Side chains at the interface of a minibinder and a GntR-type protein

The target is an HTH gntR-type domain-containing protein, possibly just one domain of it: MNIIISNSSQDPIYVQIRKQLSQLILNGGLKGGDQLPSIRSLAKELQISVITTKRAYEELEKEGYIETVAGKGTYVSRKNNELLKEQRLRLLESKVEELVNESKVLQLSLEDLQQMIACLYKGE

The starting design is a 91-residue minibinder: SVEDIIDLLEEVLSMLRAYREGRMSPQNIVEQAELLKDFALRLRFDDPEDFRKIEEVINALARQDLTEEEIERYRREIEALLEKYRRIRAQ

The predicted pose of the binder on its target:
Amino acid sequence: MNIIISNSSQDPIYVQIRKQLSQLILNGGLKGGDQLPSIRSLAKELQISVITTKRAYEELEKEGYIETVAGKGTYVSRKNNELLKEQRLRLLESKVEELVNESKVLQLSLEDLQQMIACLYKGE
Amino acid sequence: SVEDIIDLLEEVLSMLRAYREGRMSPQNIVEQAELLKDFALRLRFDDPEDFRKIEEVINALARQDLTEEEIERYRREIEALLEKYRRIRAQ
């Protein structure tokens, strides 16, 4: 499992882990039912804190990507990729709604908002 | 749990070292400190003075105004707590 941690990224380390694992699950690099390393094993492998790794797994589980089975470990969810993608799209739509509402509070025009989105999308 | 408290203490020590050595950006220090504070608040401490000491160190790291003397004092305090909780775990 290839997880790359960057200390220079704008994202916190737990977000970097969450993004990379969710992407592997969505693109089929990790399949439903696959066992993930334990929190302590992954933290040791990545040379990061157990607390950071625990937070990443908690977020992935909340979002439906992984499941913890008591006494057995942590596994990739058996939900199919289309269901997971639909759930992710709904979360994205909710974030866009929040963005639009905040932009109206700040009195940004649609054009201003489109410019901001274009810059961020290209500057990743 | 005692294991969670030990995990927290080990990470606070790691942050003190990284701060002294200049290995974390100011933004990363704040983000990690907030993560640790959230984690610490979910823990139950039998001795509330232990929580207060840990919280003080985390807050000081977030302000990023530590002198070398303060870093060393906090390191010793956290190491003493770590030894205490490792002993408790061994029972």

The site on the target combines a loop (S6, N7, S9, Q10, D11, P12) with nearby helical residues (I13, Y14, Q16) and a second patch made of R40, the loop residue S49, and V50, I51, T52, K54, R55 and E58. The binder faces it with its first two helices. All structures and effects here come from computer assessment of the interface, with nothing measured by experiment.

Each round changes the binder and compares the result with the reference, the best design so far. The starting design is the first reference.

1. Q: What comes of F to L at position 39, where the binder's second helix rests against target I51 and K54? A: The substitution is predicted to be severely damaging, and no reliable binding pose emerges. Leucine is still hydrophobic, but probably cannot cover the same surface as the flat ring.

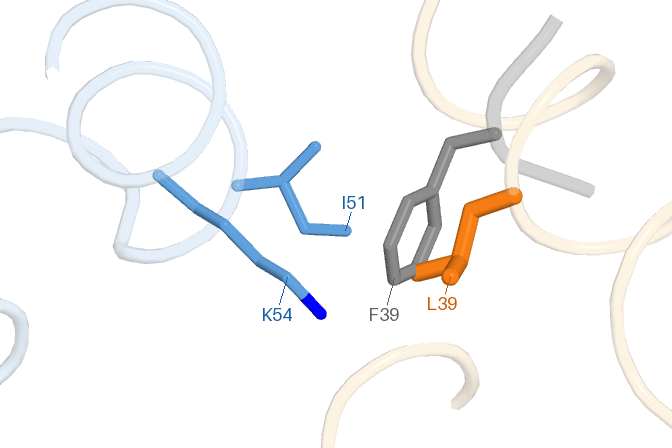
F to L at position 39 beside target I51 and K54, with the old side chain gray, the new one orange and target residues blue. Throughout, dashed lines are the polar contacts of just the one model drawn; the description keeps to bonds found in a majority of the models.

2. Q: D4, in the binder's first helix, forms a salt bridge with target K54. How does D to G at position 4 fare? A: Heavy damage is predicted, with no dependable placement of the binder. Glycine removes the charge and tends to loosen helices, and either could be responsible.

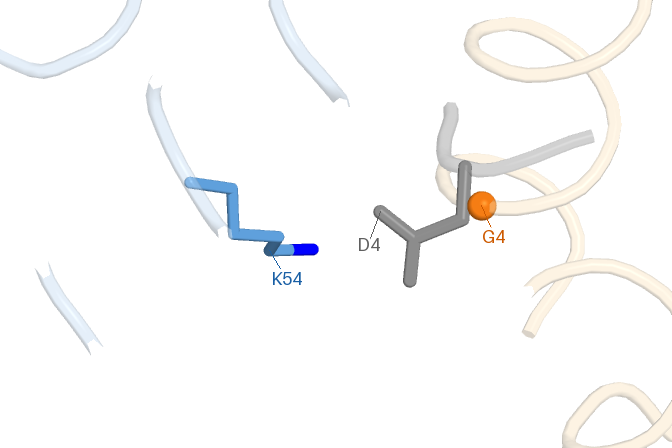
D to G at position 4, with target K54.

3. Q: Binder D7, also in the first helix, pairs with target R40. What does D to E at position 7 do? A: It is predicted to be very damaging, leaving the pose uncertain. The charge is unchanged, so the extra methylene may put the carboxylate in the wrong place.

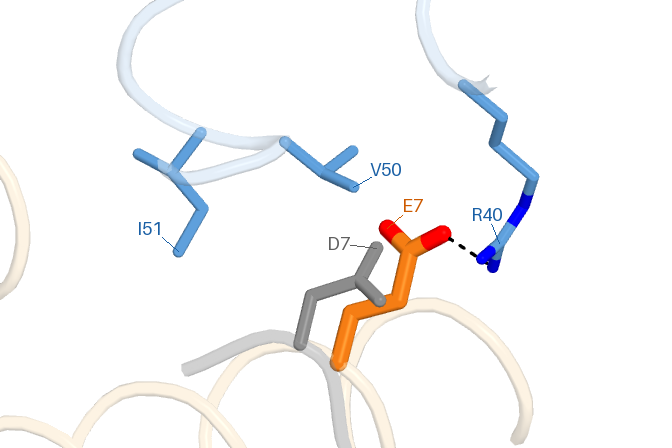
D to E at position 7, with target R40, V50 and I51.

4. Q: Binder E31, in the second helix, only grazes target Q10 and P12. What about E to M at position 31? A: This is predicted to be advantageous, and the design becomes the reference. Methionine settles against target P12, whose nonpolar ring likely suits a flexible hydrophobic chain better than a carboxylate.

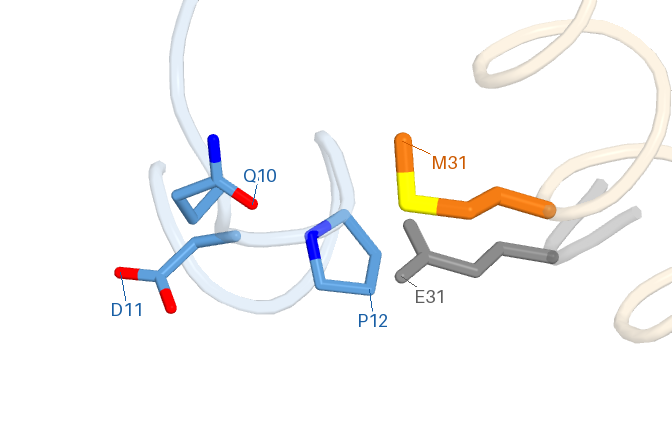
E to M at position 31, with target Q10, D11 and P12.

5. Q: Binder L36, in the second helix, leans on target I51. What follows from L to A at position 36? A: The prediction is strongly damaging. Alanine makes no stable target contact, and binder N28 loses its hydrogen bond to the backbone of target N7. Binder E11 and F39 gain contacts with target I51 and K54 respectively, but in this setting these apparently cannot replace the lost packing.

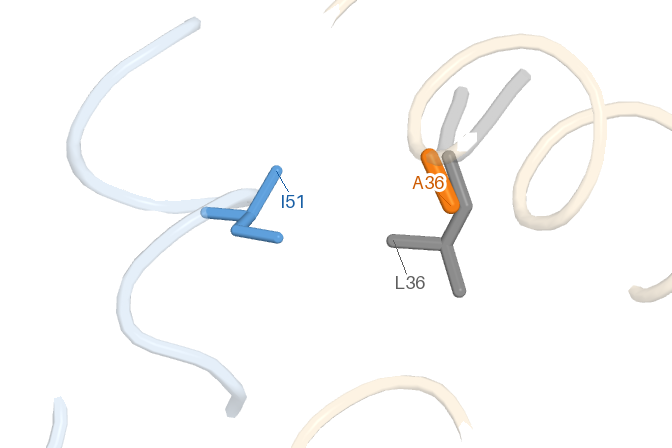
L to A at position 36, with target I51.

6. Q: In the current reference, binder F39 sits against target I51. How does F to W at position 39 turn out? A: It is predicted to be highly damaging, with no trustworthy pose. With both leucine and tryptophan faring badly, this spot seems to need phenylalanine's particular size and shape.

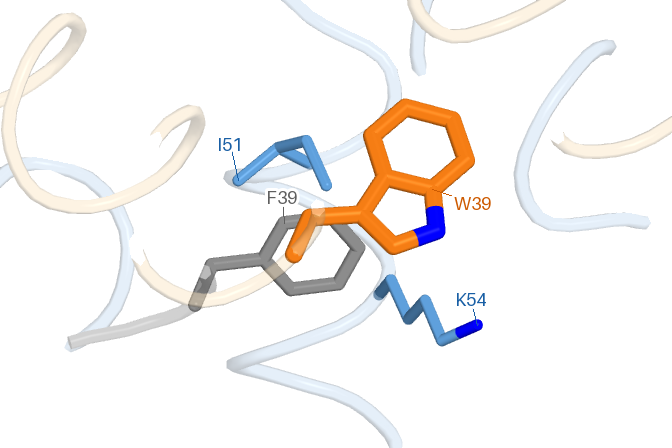
F to W at position 39, with target I51 and K54.

7. Q: Binder M31 touches target P12, and binder R42, in the second helix, pairs with target E58. What happens with M to L at position 31 plus R to M at position 42? A: Together they are predicted to be severely damaging. L31 hardly reaches P12, M42 holds no contact, and hydrogen bonds from binder N28 and Q32 to target N7 and T52 disappear. This round alone cannot divide the blame.

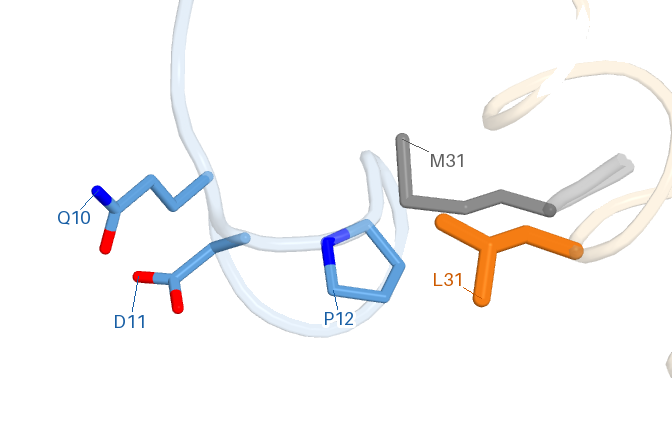
M to L at position 31, with target Q10, D11 and P12.

8. Q: Binder E11, in the first helix, lies against target S49. What is the effect of E to D at position 11? A: It is predicted to be tolerated, and the reference stays. Aspartate hydrogen bonds to target S49 and the backbone of I51, and packs against both residues. The added contacts bring no clear gain.

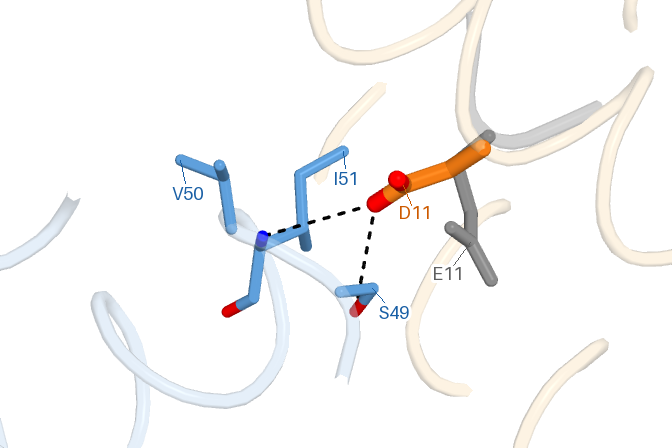
E to D at position 11, with target S49, V50 and I51.

9. Q: Binder L35, in the second helix, nestles among target I51, T52 and R55. What does L to M at position 35 bring? A: A very damaging effect is predicted, and the binder finds no convincing pose. Leucine's compact branch may fill this space better than an unbranched chain.

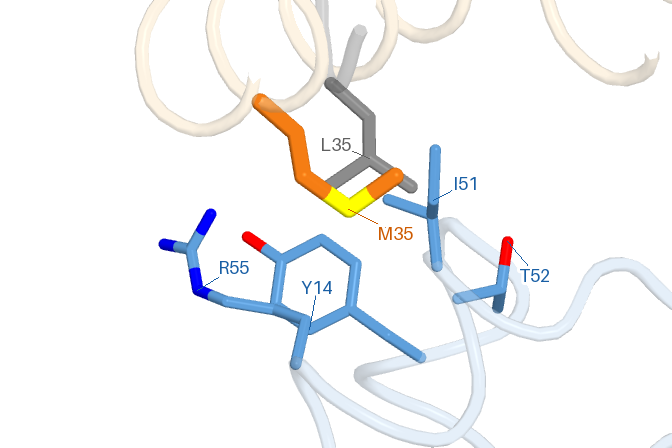
L to M at position 35, with target Y14, I51, T52 and R55.

10. Q: Binder E3, early in the first helix, makes a salt bridge with target R40. How does E to Q at position 3 compare? A: The substitution is predicted to be tolerated, though it is not kept. Glutamine still lies against R40, and binder F39 gains contact with target K54. This charge looks dispensable, perhaps because binder D7 also pairs with R40.

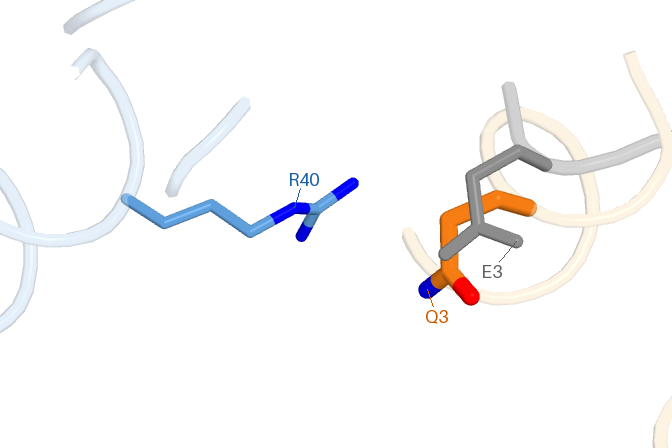
E to Q at position 3, with target R40.

11. Q: In the reference, binder D38 on the second helix pairs with target R55. What comes of D to Y at position 38? A: It is predicted to be damaging. Tyrosine packs against R55, but the ring is probably a poor trade for an opposite charge.

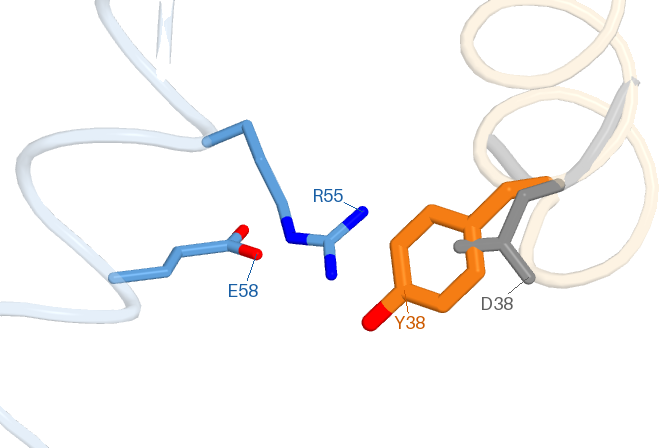
D to Y at position 38, with target R55 and E58.

12. Q: What does R to M at position 42 do on its own, where the arginine bridges to target E58? A: The prediction is damaging. Methionine keeps no lasting contact, which points to the salt bridge as useful. The loss is smaller than in round 7, suggesting that leucine at position 31 added harm there.

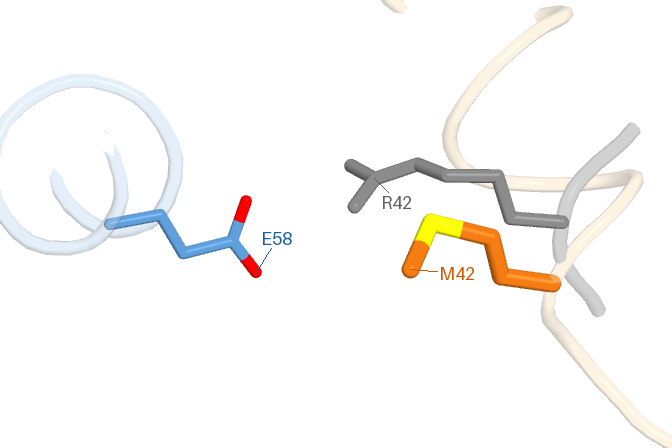
R to M at position 42, with target E58.

13. Q: How does L to R at position 35 fare, given the leucine's contacts with target I51, T52 and R55? A: Severe damage is predicted, without a credible pose. Arginine would bring a long, positively charged chain beside target R55 and nonpolar I51, a likely mismatch in both shape and charge.

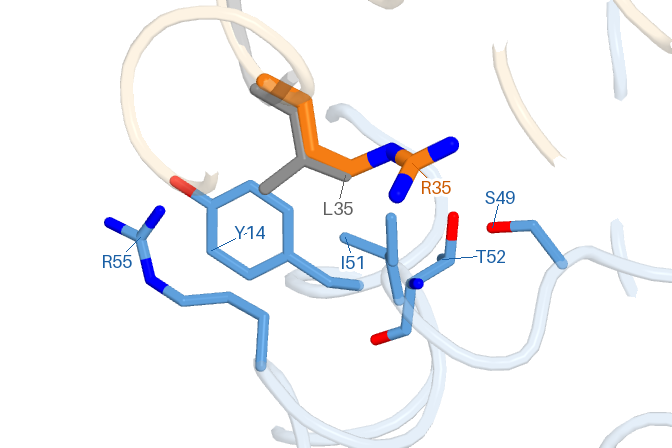
R in place of L at position 35, laid onto the earlier design's pose, with target Y14, S49, I51, T52 and R55.

14. Q: Binder N28, in the second helix, hydrogen bonds to the backbone of target N7. What about N to Q at position 28? A: The substitution is predicted to be advantageous and is carried into a new reference. Glutamine packs against target N7 and hydrogen bonds to the backbone of target S9 and D11. Its extra length probably lets the amide hold the loop at more than one point.

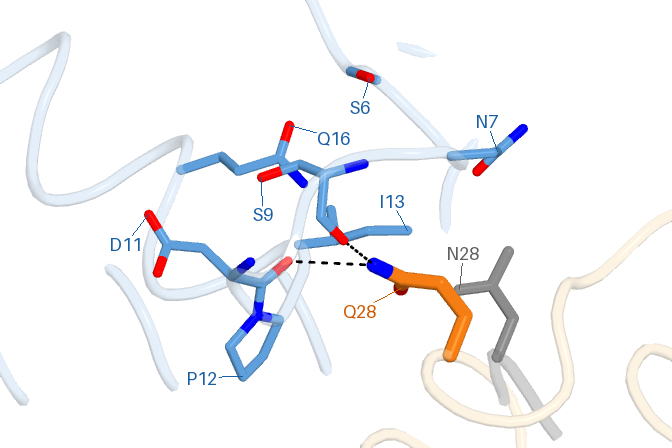
N to Q at position 28, with target residues including N7, S9 and D11.

15. Q: With Q28 in place, binder L35 still meets target I51, T52 and R55. What does L to M at position 35 do now? A: It is again predicted to be damaging, though less so than in round 9. Methionine keeps those contacts and adds target Y14, so the contacts do not explain the loss. Its greater flexibility may be a cost.

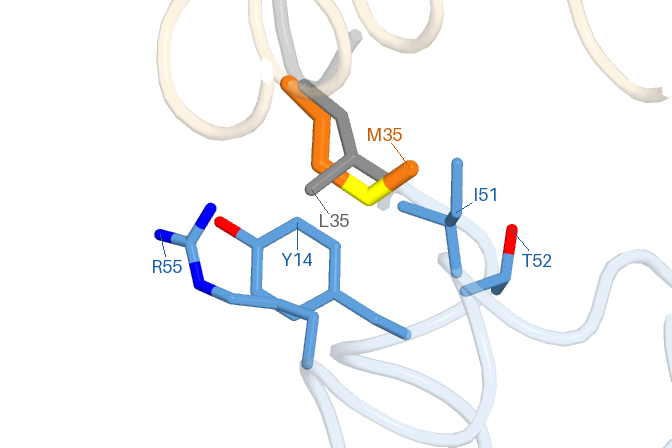
L to M at position 35, with target Y14, I51, T52 and R55.

16. Q: Binder E11 touches target S49, and binder L36 touches target I51. What happens when E to D at position 11 accompanies L to A at position 36? A: The pair is predicted to be advantageous, and both substitutions enter the reference. Binder D11 hydrogen bonds to S49 and packs against S49 and I51, while A36 just brushes I51. Binder D7 and F39 gain contacts with target K54, Q32 bonds to S49, and L8 leaves I51. Neither substitution helped alone, so the shorter side chains may jointly let the helices reseat. Q28, absent from those earlier rounds, could also matter.

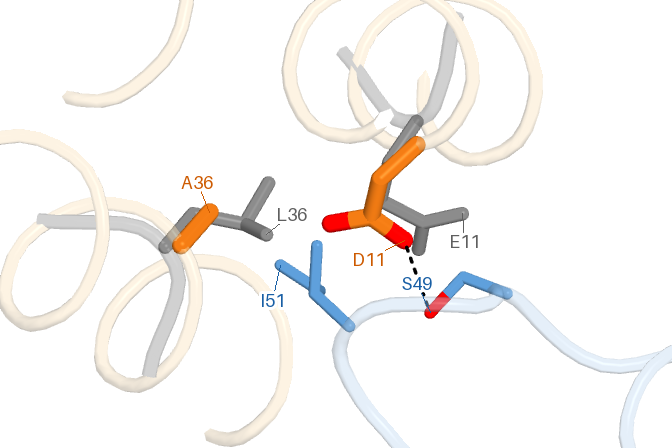
E to D at position 11 and L to A at position 36, with target S49 and I51.

17. Q: Binder L35 now contacts target Y14, I51, T52 and R55. What follows from L to Y at position 35? A: It is predicted to be strongly damaging. Tyrosine retains only I51 and R55. Binder Q32 loses its hydrogen bonds to target S49 and T52, and M31 loses contact with target D11, as though the bulky ring pushes the helix away.

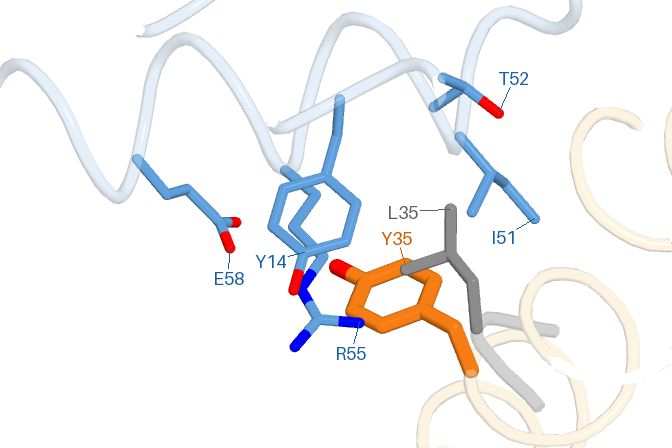
L to Y at position 35, with target Y14, I51, T52, R55 and E58.

18. Q: Binder A36 only skims target I51. How does A to Y at position 36 turn out? A: The predicted effect is damaging. Tyrosine packs against target S49 and I51, and binder L8 returns to I51, but binder D11 trades its hydrogen bond with S49 for one to the I51 backbone. The ring may crowd the arrangement that aspartate and alanine reached together.

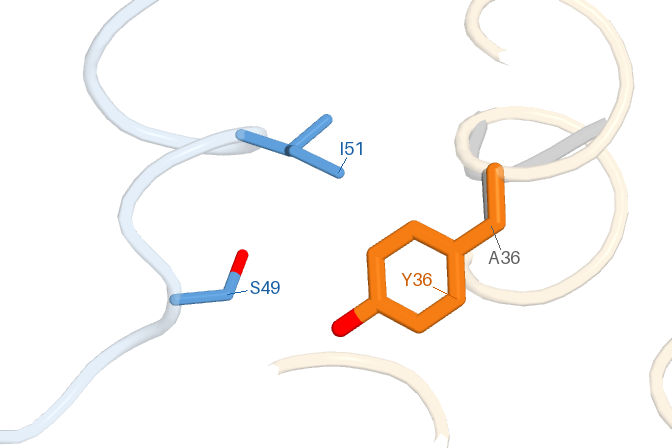
A to Y at position 36, with target S49 and I51.

19. Q: Binder D11 bonds to target S49 and touches I51, while binder Q28 holds the target loop at N7, S9 and D11. What comes of D to F at position 11 with Q to L at position 28? A: The combination is predicted to be damaging. F11 packs against target S49 and I51, and L28 against target N7, P12 and I13, but neither side chain can hydrogen bond. Binder D7 also loses target K54, and Q32 swaps target S49 and T52 for the I13 backbone. The added packing probably fails to repay the lost polar contacts, though neither substitution can be singled out.

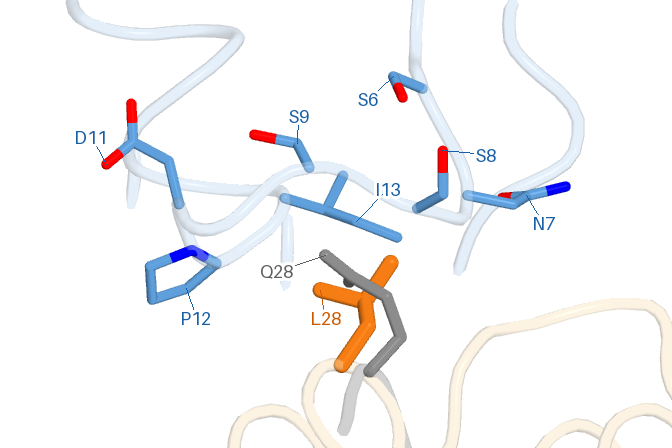
Q to L at position 28, with target residues including N7, S9, D11, P12 and I13.

The best design overall is the reference from round 16: SVEDIIDLLEDVLSMLRAYREGRMSPQQIVMQAELAKDFALRLRFDDPEDFRKIEEVINALARQDLTEEEIERYRREIEALLEKYRRIRAQ

It carries E to D at position 11, N to Q at position 28, E to M at position 31 and L to A at position 36. It is predicted to be far better than the start, with a confidently modelled interface.

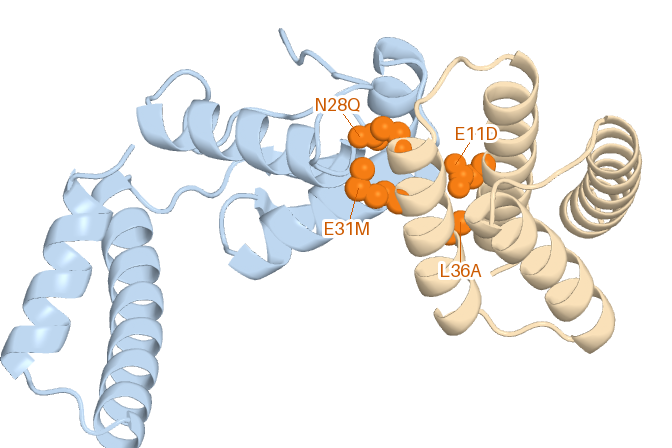
The final complex, with the target pale blue, the binder pale orange and the side chains that differ from the start as orange spheres.

So what does this target want from a binder? The predictions favor a closely fitted hydrophobic center around target I51, supplied by leucine at binder position 35 and phenylalanine at 39. Around it they favor complementary charges: aspartates at 4 and 7 facing target K54 and R40, and arginine at 42 facing target E58. Aspartate at 38 is preferred to tyrosine, although its salt bridge is not among the final model's contacts. The charge at position 3 appears optional.

Along the target loop, the predictions favor glutamine at binder position 28 for backbone hydrogen bonds and methionine at 31 against target P12. Near target S49 they favor aspartate at 11 together with alanine at 36, with binder Q32 bonding to target S49 and T52.

They argue against resizing the side chains at 35 and 39, lengthening the acid at 7, putting glycine at 4, placing a large ring at 36, or shrinking 36 while glutamate remains at 11. Trading salt bridges or hydrogen bonds for nonpolar bulk is also generally disfavored, even where the new side chain touches more of the target.